Designing a minibinder against a GreA/GreB family elongation factor

A phenylalanine on a strand, just beyond an aspartate, marks one end of the binding site on this GreA/GreB family elongation factor from Eubacteriales. From there the site stretches across aromatic side chains, prolines and serine-bearing loops. The binder is a 66-residue protein with three helices.

Target sequence, possibly one domain of the protein: MISTLTKETHEKLISHLVDIEDKKDQLIEEYFPNPSKERSEFKELLSNYLNKINLLIKNVSIVEAAENDFPFVIVGSEVEVQDLENDDAFSFRIVPPFQDTLGSNDVSILSPVGRNLLLKKVNDQVIIKAPAGEFRYQIKSIKLNQLS

Starting binder: MSAEKRRLAIRAWFAVLSYASEKGVPEEKRDELYEKILELLGLSEEEILSRLFREIDEWKERKRRQ

Predicted complex (target, then binder):
């Protein structure tokens, strides 16, 4: 299946790729300054992220209007999840690091939650560890309303 | 705990965890922040976040001075 994007979204994704490429070394050195398994995992995540967006950009059809649904979680997407063990549902906005203000629905890509959500698809299950146990969610929708 | 308070705790935890992660708070300190959220569930979401973000800022300032 060929994904479709508006010209505007396509151009914003290209700008997003350039921005992340320029900032990735800074992010790694700021938050994972010492050699570690976590540093290696974060570097791999960023590489996979850039590759996946690049493949999407190269393989989309440009249309004049499209739904804002997006095929996988990226920075700037709004993600709706359903708890697998109760009726809780949440919507999270995936935000880049260095935000001046974080709202209660904002989830940073530097957090374990944000890292776990990146690149997931609708119907994927995500397990988030917390001091009180594990949260088990299924992704119900992914929308790209704003890219940054 | 009521469903309403459970949902508040989860929203607050994920927001606090995001802020703590960006400030470099170690994993061991993060457990303390979760427990404080649970103690504050009688307050509004805005009040809980304001207090926890301030505590994180204060921790960061103390670490920088050392």
């Amino acid at each position: 299946m060929i994904s479709t994007l508006t010209k505007e979204t396509h151009e914003k994704l290209i700008s997003h790729l350039v921005d992340i490429e320029d900032k990735k070394d800074q992010l790694i050195e700021e938050y994972f300054p010492n050699p570690s398994k976590e540093r290696s995992e974060f570097k791999e995540l960023l590489s996979n992220y850039l590759n996946k967006i690049n493949l999407l950009i190269k393989n989309v059809s440009i249309v004049e209007a499209a739904e804002n649904d997006f095929p996988f979680v990226i920075v700037g997407s709004e993600v709706e999840v359903q708890d697998l063990e109760n009726d809780d549902a949440f919507s999270f906005r995936i935000v880049p690091p260095f935000q001046d203000t974080l709202g209660s629905n904002d989830v940073s890509i530097l957090s374990p939650v944000g890292r776990n959500l990146l690149l997931k698809k609708v119907n994927d299950q995500v397990i988030i560890k917390a001091p009180a146990g594990e949260f088990r969610y299924q992704i119900k929708s992914i929308k790209l309303n704003q890219l940054s | 705990m009521s469903a309403e308070k459970r949902r508040l705790a989860i929203r607050a935890w994920f927001a606090v965890l995001s802020y703590a992660s960006e400030k470099g708070v170690p994993e061991e300190k993060r457990d303390e922040l979760y427990e404080k959220i649970l103690e504050l569930l009688g307050l509004s979401e805005e009040e809980i976040l304001s207090r926890l973000f301030r505590e994180i800022d204060e921790w960061k300032e103390r670490k920088r001075r050392q």

Nothing here is measured: the structures are predicted, and each effect comes from comparing how the modelled interfaces score. Every design edits the incumbent, the best binder so far, which at first is the starting sequence.

1. The edits p.Arg6Phe, p.Phe14Leu and p.Arg30Phe together score below the incumbent. In the starting binder, Arg6 on helix 1 forms a salt bridge with target Asp88, while Phe14 nestles among target Phe92, Val113, Ile128, Phe135 and Tyr137. Arg30 on helix 2 only grazes target Pro112. The variant cannot be placed reliably, but losing a charge pair and shrinking a hydrophobic anchor are both plausible costs.

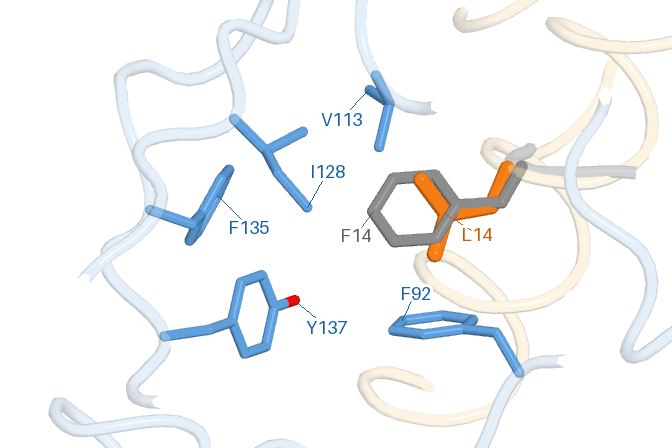
The edit p.Phe14Leu among target Phe92, Val113, Ile128, Phe135 and Tyr137, with the old side chain gray, the new one orange and target residues blue. These views use one predicted model apiece and draw its polar contacts as dashes; only those that persist from model to model count as bonds in the text.

2. Combining p.Glu22Ala, p.Glu45Asn and p.Phe53Leu is predicted to weaken binding greatly. Binder Glu22, on helix 1, hydrogen-bonds to target Ser108 and the backbone of target Phe98, which an alanine side chain cannot do. On helix 3, Glu45 bonds to target Ser104 and Phe53 rests against target Leu102. No dependable complex emerges, and the loss cannot be assigned to one edit.

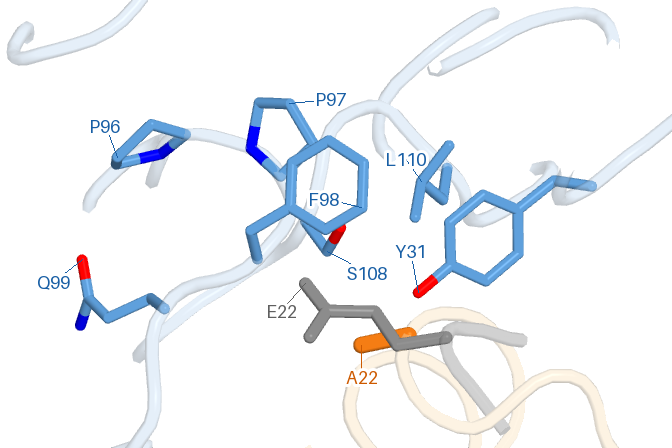
The edit p.Glu22Ala near target Pro97, Phe98, Ser108 and Leu110.

3. With p.Arg6Leu and p.Glu22Arg, the design is far inferior by the score. Its placement is uncertain, so the explanation rests on the old contacts. Leucine cannot pair with target Asp88, and arginine puts a long hydrogen-bond donor where glutamate served as an acceptor for the backbone of target Phe98.

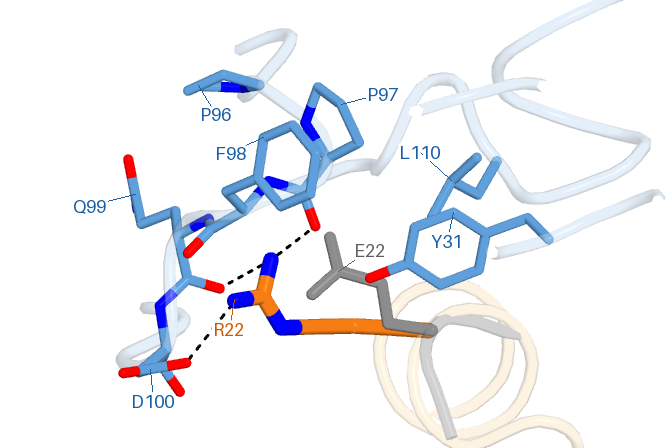
The edit p.Glu22Arg near target Pro97, Phe98, Gln99 and Asp100.

4. A design carrying p.Arg7Gln, p.Leu17Pro and p.Asp31Glu is much less likely to bind, by the model. Binder Arg7 had met target Asp88 and Phe90, Leu17 had touched target Pro112, and Asp31 had touched target Pro131. The new arrangement is unresolved. Proline inside helix 1 is a natural suspect because it interrupts backbone hydrogen bonding, though it is not tested alone.

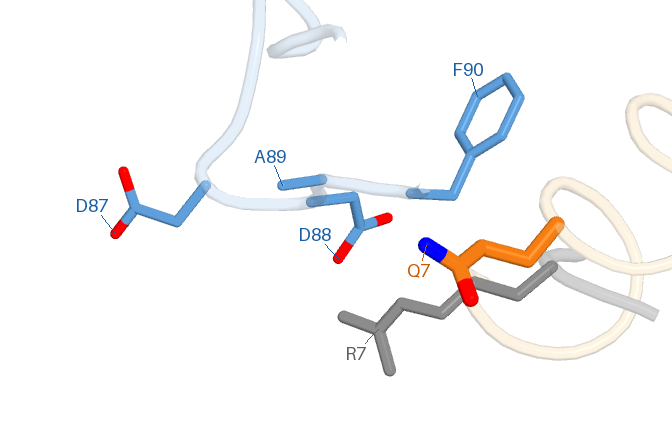
The edit p.Arg7Gln beside target Asp88 and Phe90.

5. On its own, p.Ile10Thr is predicted to strengthen binding. Isoleucine at this helix 1 position touched target Phe90 and Phe135. Threonine keeps only Phe90, and binder Trp13 now reaches target Phe135. Binder Phe14, Leu17 and Tyr34 lose contact with target Ile128, Pro112 and Pro131 respectively. The smaller branched side chain may let the helix settle differently, although the contacts do not fully explain the gain. This design becomes the incumbent.

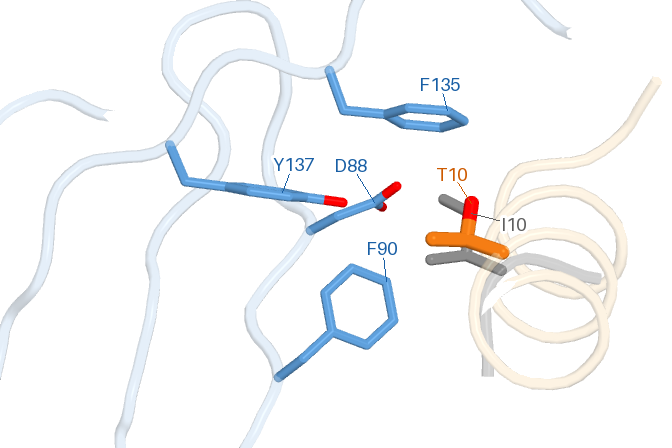
The edit p.Ile10Thr near target Phe90, Phe135 and Tyr137.

6. The single edit p.Tyr19Glu scores far below the incumbent. The tyrosine, on helix 1, lay against target Leu102, and with glutamate the model finds no convincing way to dock the binder. A carboxylate is a poor neighbour for leucine, and extra negative charge may also be unwelcome near a stretch that includes target Asp100 and Asp106.

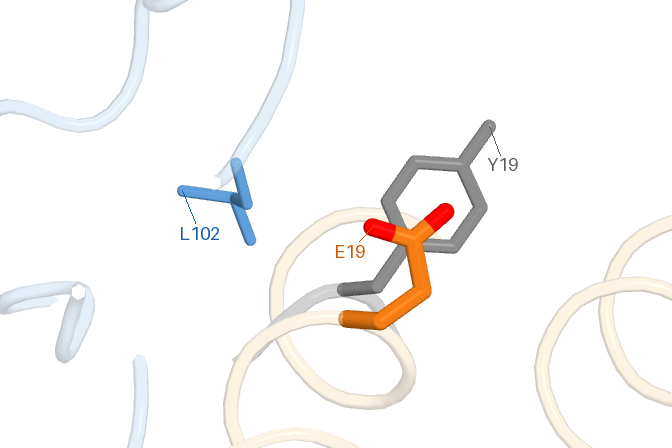
The edit p.Tyr19Glu beside target Leu102.

7. Pairing p.Arg7Glu with p.Ser21Tyr is predicted to be very harmful. The first edit sets an acid where arginine formed a salt bridge with target Asp88. The second puts a bulky ring where a small serine on helix 1 fitted against target Leu110 and Ser111. Repulsion and crowding are both reasonable guesses, but there is no trustworthy structure to check them against.

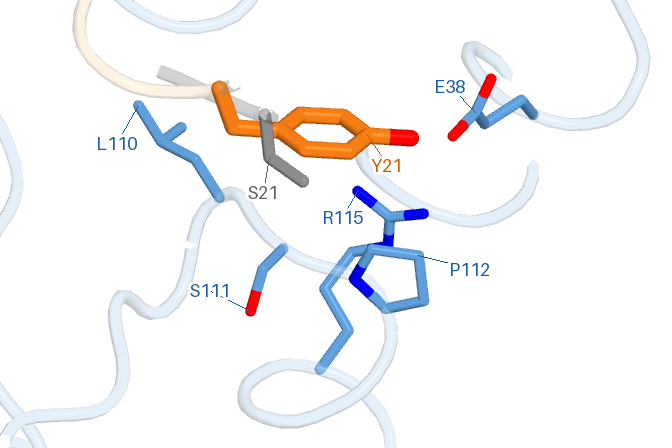
The edit p.Ser21Tyr near target Leu110, Ser111, Pro112 and Arg115.

8. Together, p.Arg6His, p.Ser21Thr and p.Glu27Arg are predicted to weaken binding sharply. Histidine is shorter than arginine and mostly neutral, so it probably cannot maintain the contacts with target Asn86 and Asp88. Threonine adds a methyl group beside target Leu110 and Ser111. Binder Glu27, on helix 2, had no lasting partner on the target. The variant's position is too uncertain to separate these effects.

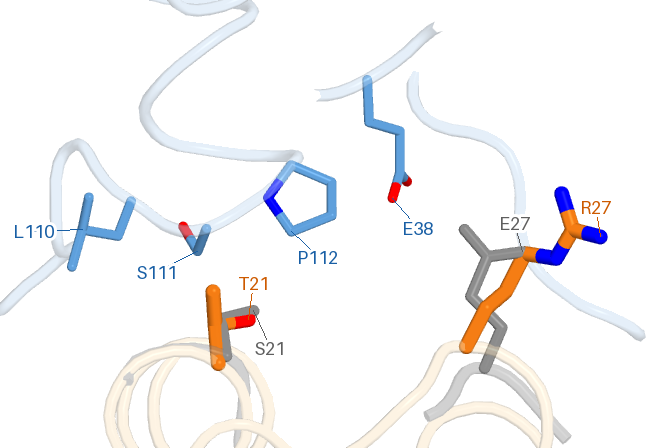
The edits p.Ser21Thr and p.Glu27Arg, with target Glu38, Leu110, Ser111 and Pro112.

9. The edits p.Arg7Lys, p.Arg11Lys and p.Tyr19Lys give a design that is superior by the score. Binder Lys7 stays against target Asp88 and Phe90, though without the salt bridge. Lys11 keeps its contact with target Phe90 and adds a hydrogen bond to target Asn105, while binder Ala15 loses contact with target Ser104. Lys19 still touches target Leu102, so that position need not be aromatic. Lysine's hydrocarbon stem and charged tip may suit these mixed surfaces. All three edits share the credit and pass into the new incumbent.

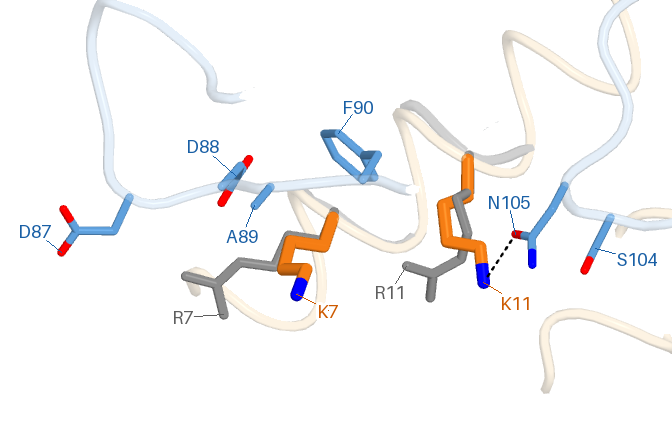
The edits p.Arg7Lys and p.Arg11Lys near target Asp88, Phe90 and Asn105.

10. With p.Glu27Asp and p.Asp31Glu, the binder is more likely to bind, by the model. Both edits lie on helix 2 and preserve charge while changing reach. Asp27 now brushes target Pro131, the longer Glu31 turns a marginal contact with that proline into a firm one, and binder Arg30 joins them. Closer packing around the proline ring may explain the gain. Both edits are carried forward, including p.Asp31Glu, whose company in design 4 had obscured its possible value.

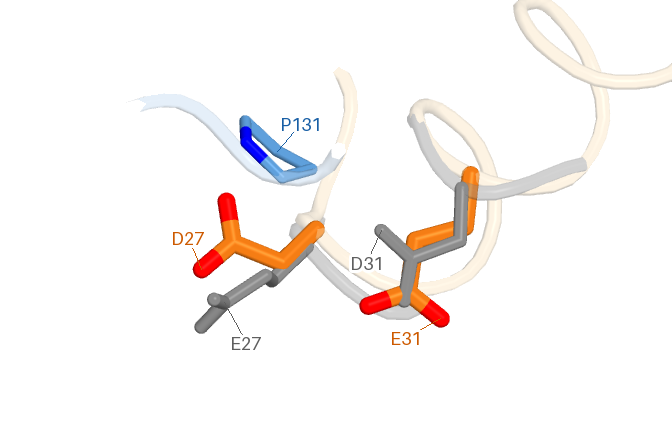
The edits p.Asp31Glu and p.Glu27Asp beside target Pro131.

11. Made alone, p.Arg30Ala scores well below the incumbent. Arginine lay against target Pro131, whereas alanine makes no consistent contact, and binder Trp13 also loses target Ala132. The long side chain may help hold this target loop against the binder.

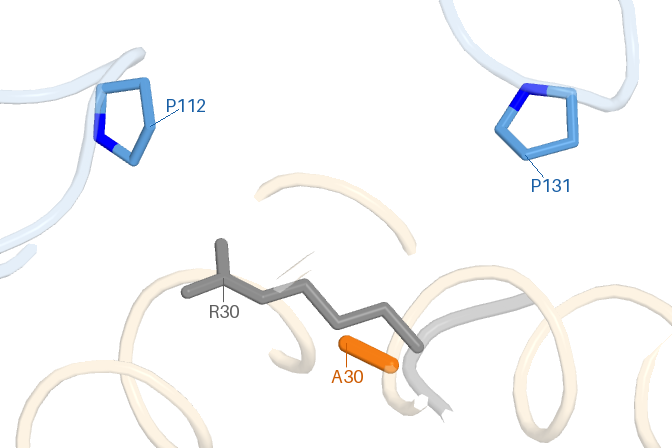
The edit p.Arg30Ala near target Pro112 and Pro131.

12. Combining p.Arg30Ala with p.Ile37Val is predicted to weaken binding markedly. Neither residue at binder position 37, on helix 2, engages the target, and the contacts with target Pro131 and Ala132 are lost as in design 11. Binder Arg6 also leaves target Asn86 and Asp88 for a salt bridge with target Asp83 and contacts with target Glu85 and Phe135. These new partners evidently do not compensate.

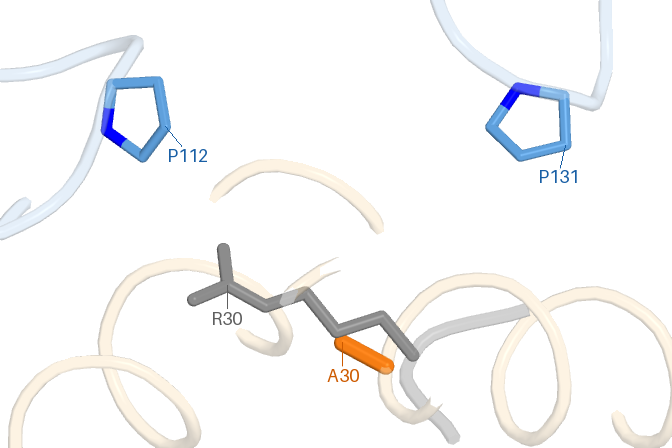
The edit p.Arg30Ala, with target Pro112 and Pro131 shown.

13. The pair p.Arg30Ala and p.Gly42Asp is predicted to be harmless, scoring about level with the incumbent, which stays. Here Ala30 does touch target Pro131, as does binder Leu17, while binder Ser21 loses target Leu110. Asp42 sits in a binder loop and, like the glycine, has no regular target partner, so how it offsets the alanine is unexplained. The three Ala30 designs suggest that contact with the proline matters more than arginine itself.

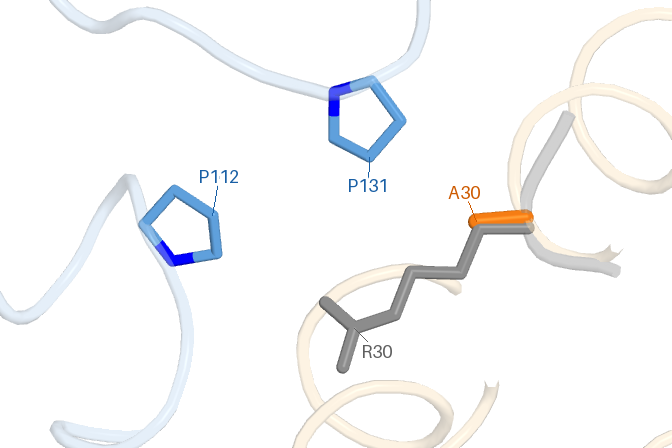
The edit p.Arg30Ala alongside target Pro112 and Pro131.

14. By itself, p.Ile37Val leaves predicted binding essentially unchanged and is not kept. Valine, like isoleucine, makes no sustained target contact, although binder Leu17 regains target Pro112. This points to p.Arg30Ala as the main source of the loss in design 12.

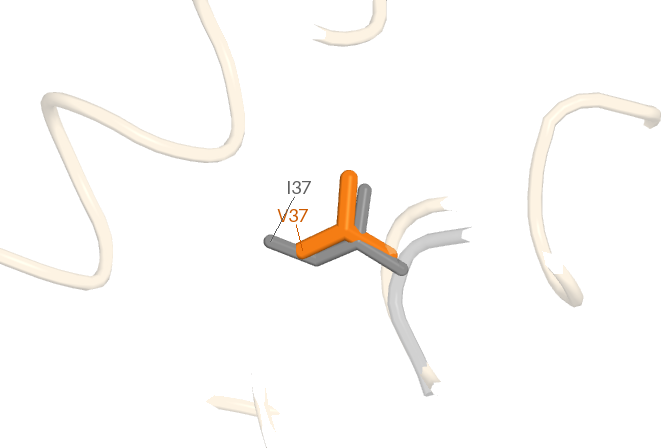
The edit p.Ile37Val, with no target residue close enough to be drawn.

15. The edit p.Leu17Arg makes the design far inferior by the score. Leucine on helix 1 only skims target Ser111, Val113, Ala130 and Pro131, and the arginine variant has no reliable docked position. Light contact does not imply spare room: this largely nonpolar space may be unable to accommodate a long, charged side chain.

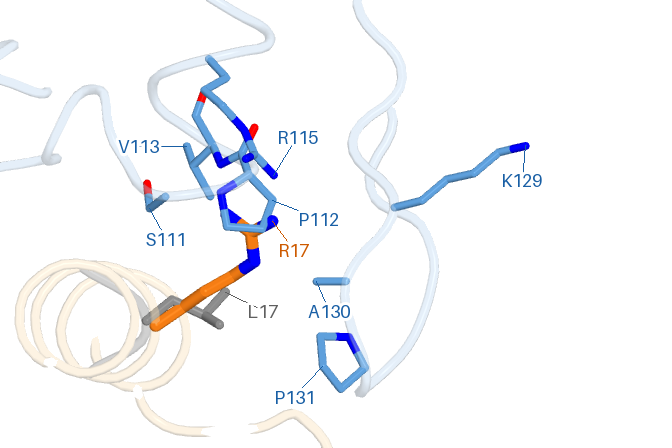
The edit p.Leu17Arg, laid onto the earlier design's pose, near target Ser111, Val113, Ala130 and Pro131.

16. Introducing p.Lys19Leu and p.Ser21Thr is predicted to be strongly harmful. Leu19 sits more firmly against target Leu102 than lysine did. Thr21 keeps target Leu110 and Ser111 and adds contact with target Tyr31, including a backbone hydrogen bond. Binder Trp13 loses target Ala132, but otherwise the contacts do little to explain the drop. More contact does not guarantee a better prediction.

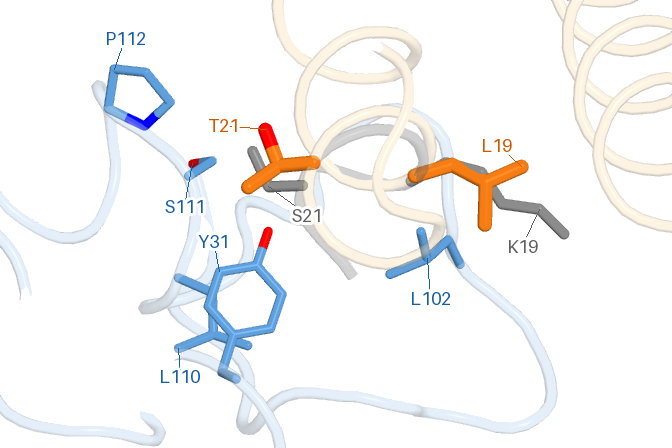
The edits p.Ser21Thr and p.Lys19Leu near target Tyr31, Leu102, Leu110 and Ser111.

17. With p.Arg6Lys and p.Ala15Ser, the design scores far below the incumbent. Lysine keeps the charge but loses arginine's hold on target Asn86 and Asp88. Ser15, on helix 1, replaces a glancing contact with a hydrogen bond to the backbone of target Ser104. Binder Leu17 and Ser18 gain target Pro112 and Val107, but Glu22 loses its bond to target Phe98 and Arg30 leaves target Pro131. These dispersed losses appear to outweigh the gains.

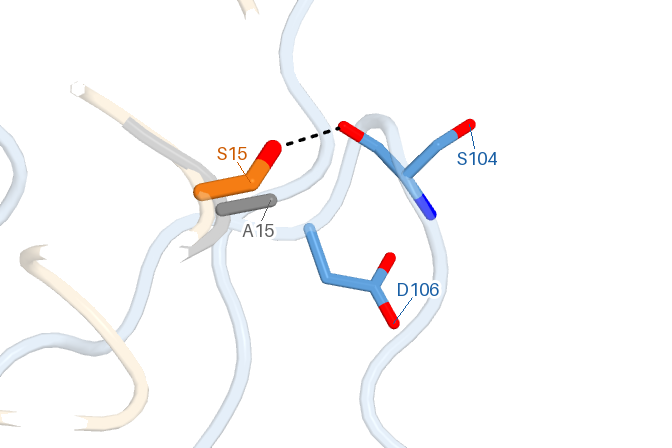
The edit p.Ala15Ser beside target Ser104 and Asp106.

18. A binder with p.Lys7Glu and p.Ser18Arg is much less likely to bind, by the model, and cannot be positioned with any certainty. As in design 7, glutamate may be repelled by target Asp88. Binder Ser18, on helix 1, was close enough to hydrogen-bond to the backbone of target Ser108, a fit that arginine's bulk would probably disrupt.

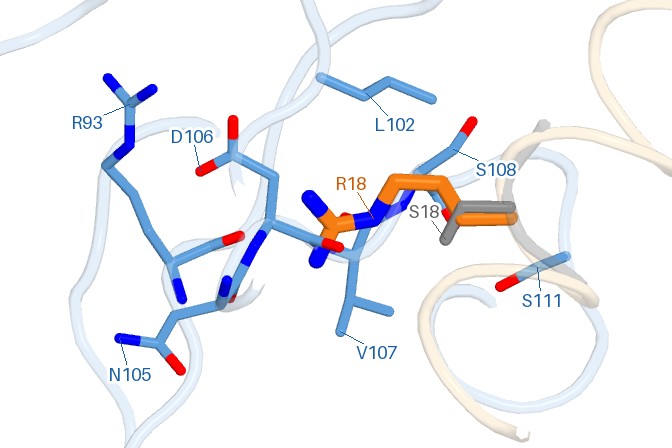
The edit p.Ser18Arg, laid onto the earlier design's pose, near target Asp106, Val107, Ser108 and Ser111.

19. Together, p.Ser21Glu and p.Glu45Asp are predicted to weaken binding considerably. Glu21 retains contact with target Leu110 and Ser111, but the shorter Asp45 loses the hydrogen bond to target Ser104 and scarcely reaches it. Binder Glu22 also loses target Ser108, hydrogen bond included. Either edit could be responsible for disturbing these polar contacts.

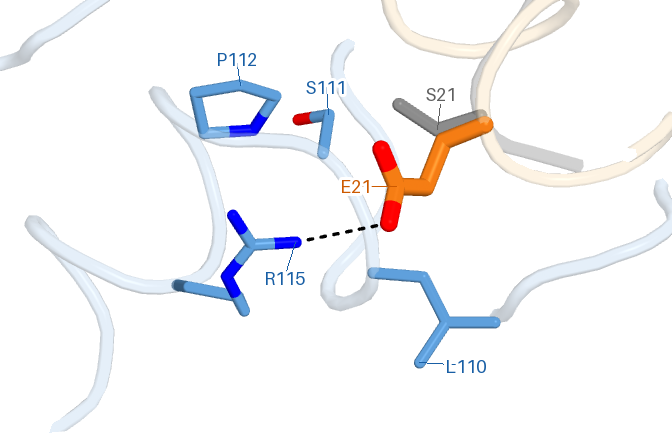
The edit p.Ser21Glu near target Leu110, Ser111, Pro112 and Arg115.

The best binder overall is design 10, which carries p.Arg7Lys, p.Ile10Thr, p.Arg11Lys, p.Tyr19Lys, p.Glu27Asp and p.Asp31Glu. It scores far above the start, and its interface is predicted with confidence.

Final binder: MSAEKRKLATKAWFAVLSKASEKGVPDEKREELYEKILELLGLSEEEILSRLFREIDEWKERKRRQ

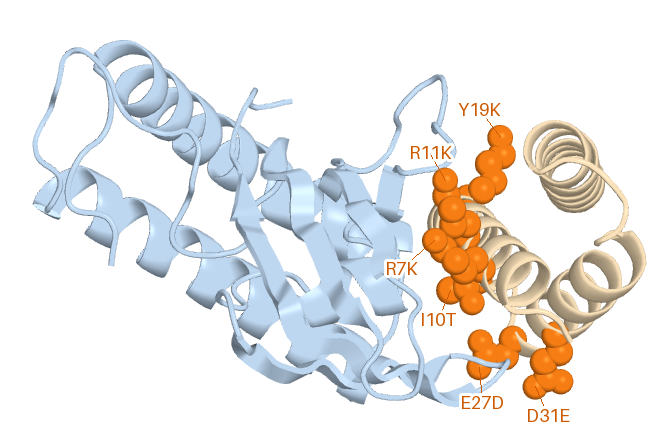
The whole final complex, with the target pale blue, the binder pale orange and side chains that differ from the start as orange spheres.

The predictions favor a binder that lays helix 1 along the site. Arg6 pairs with target Asp88, and Lys7, Thr10 and Lys11 gather around target Phe90. The aromatic Trp13 meets target Ala132 and Phe135, and Phe14 sits among target Phe92, Val113, Phe135 and Tyr137. Further along, the model prefers leucine at 17, small serines at 18 and 21, and Glu22 to hydrogen-bond with target Phe98 and Ser108. Helix 2 supplies the long side chains of Arg30 and Glu31 to target Pro131, and Tyr34 to target Ala132. Helix 3 brings Glu45 and Leu49 to target Ser104, and Phe53 to target Leu102.

The clearest predicted hazards, each shown by a single edit, are glutamate at binder position 19, arginine at 17 and alanine at 30, although p.Gly42Asp offsets the last. With less certainty, because the edits came in groups, the predictions also advise against replacing Arg6 or Glu22, placing an acid at 7 or proline at 17, enlarging Ser18 or Ser21, and shrinking Phe14 or Glu45.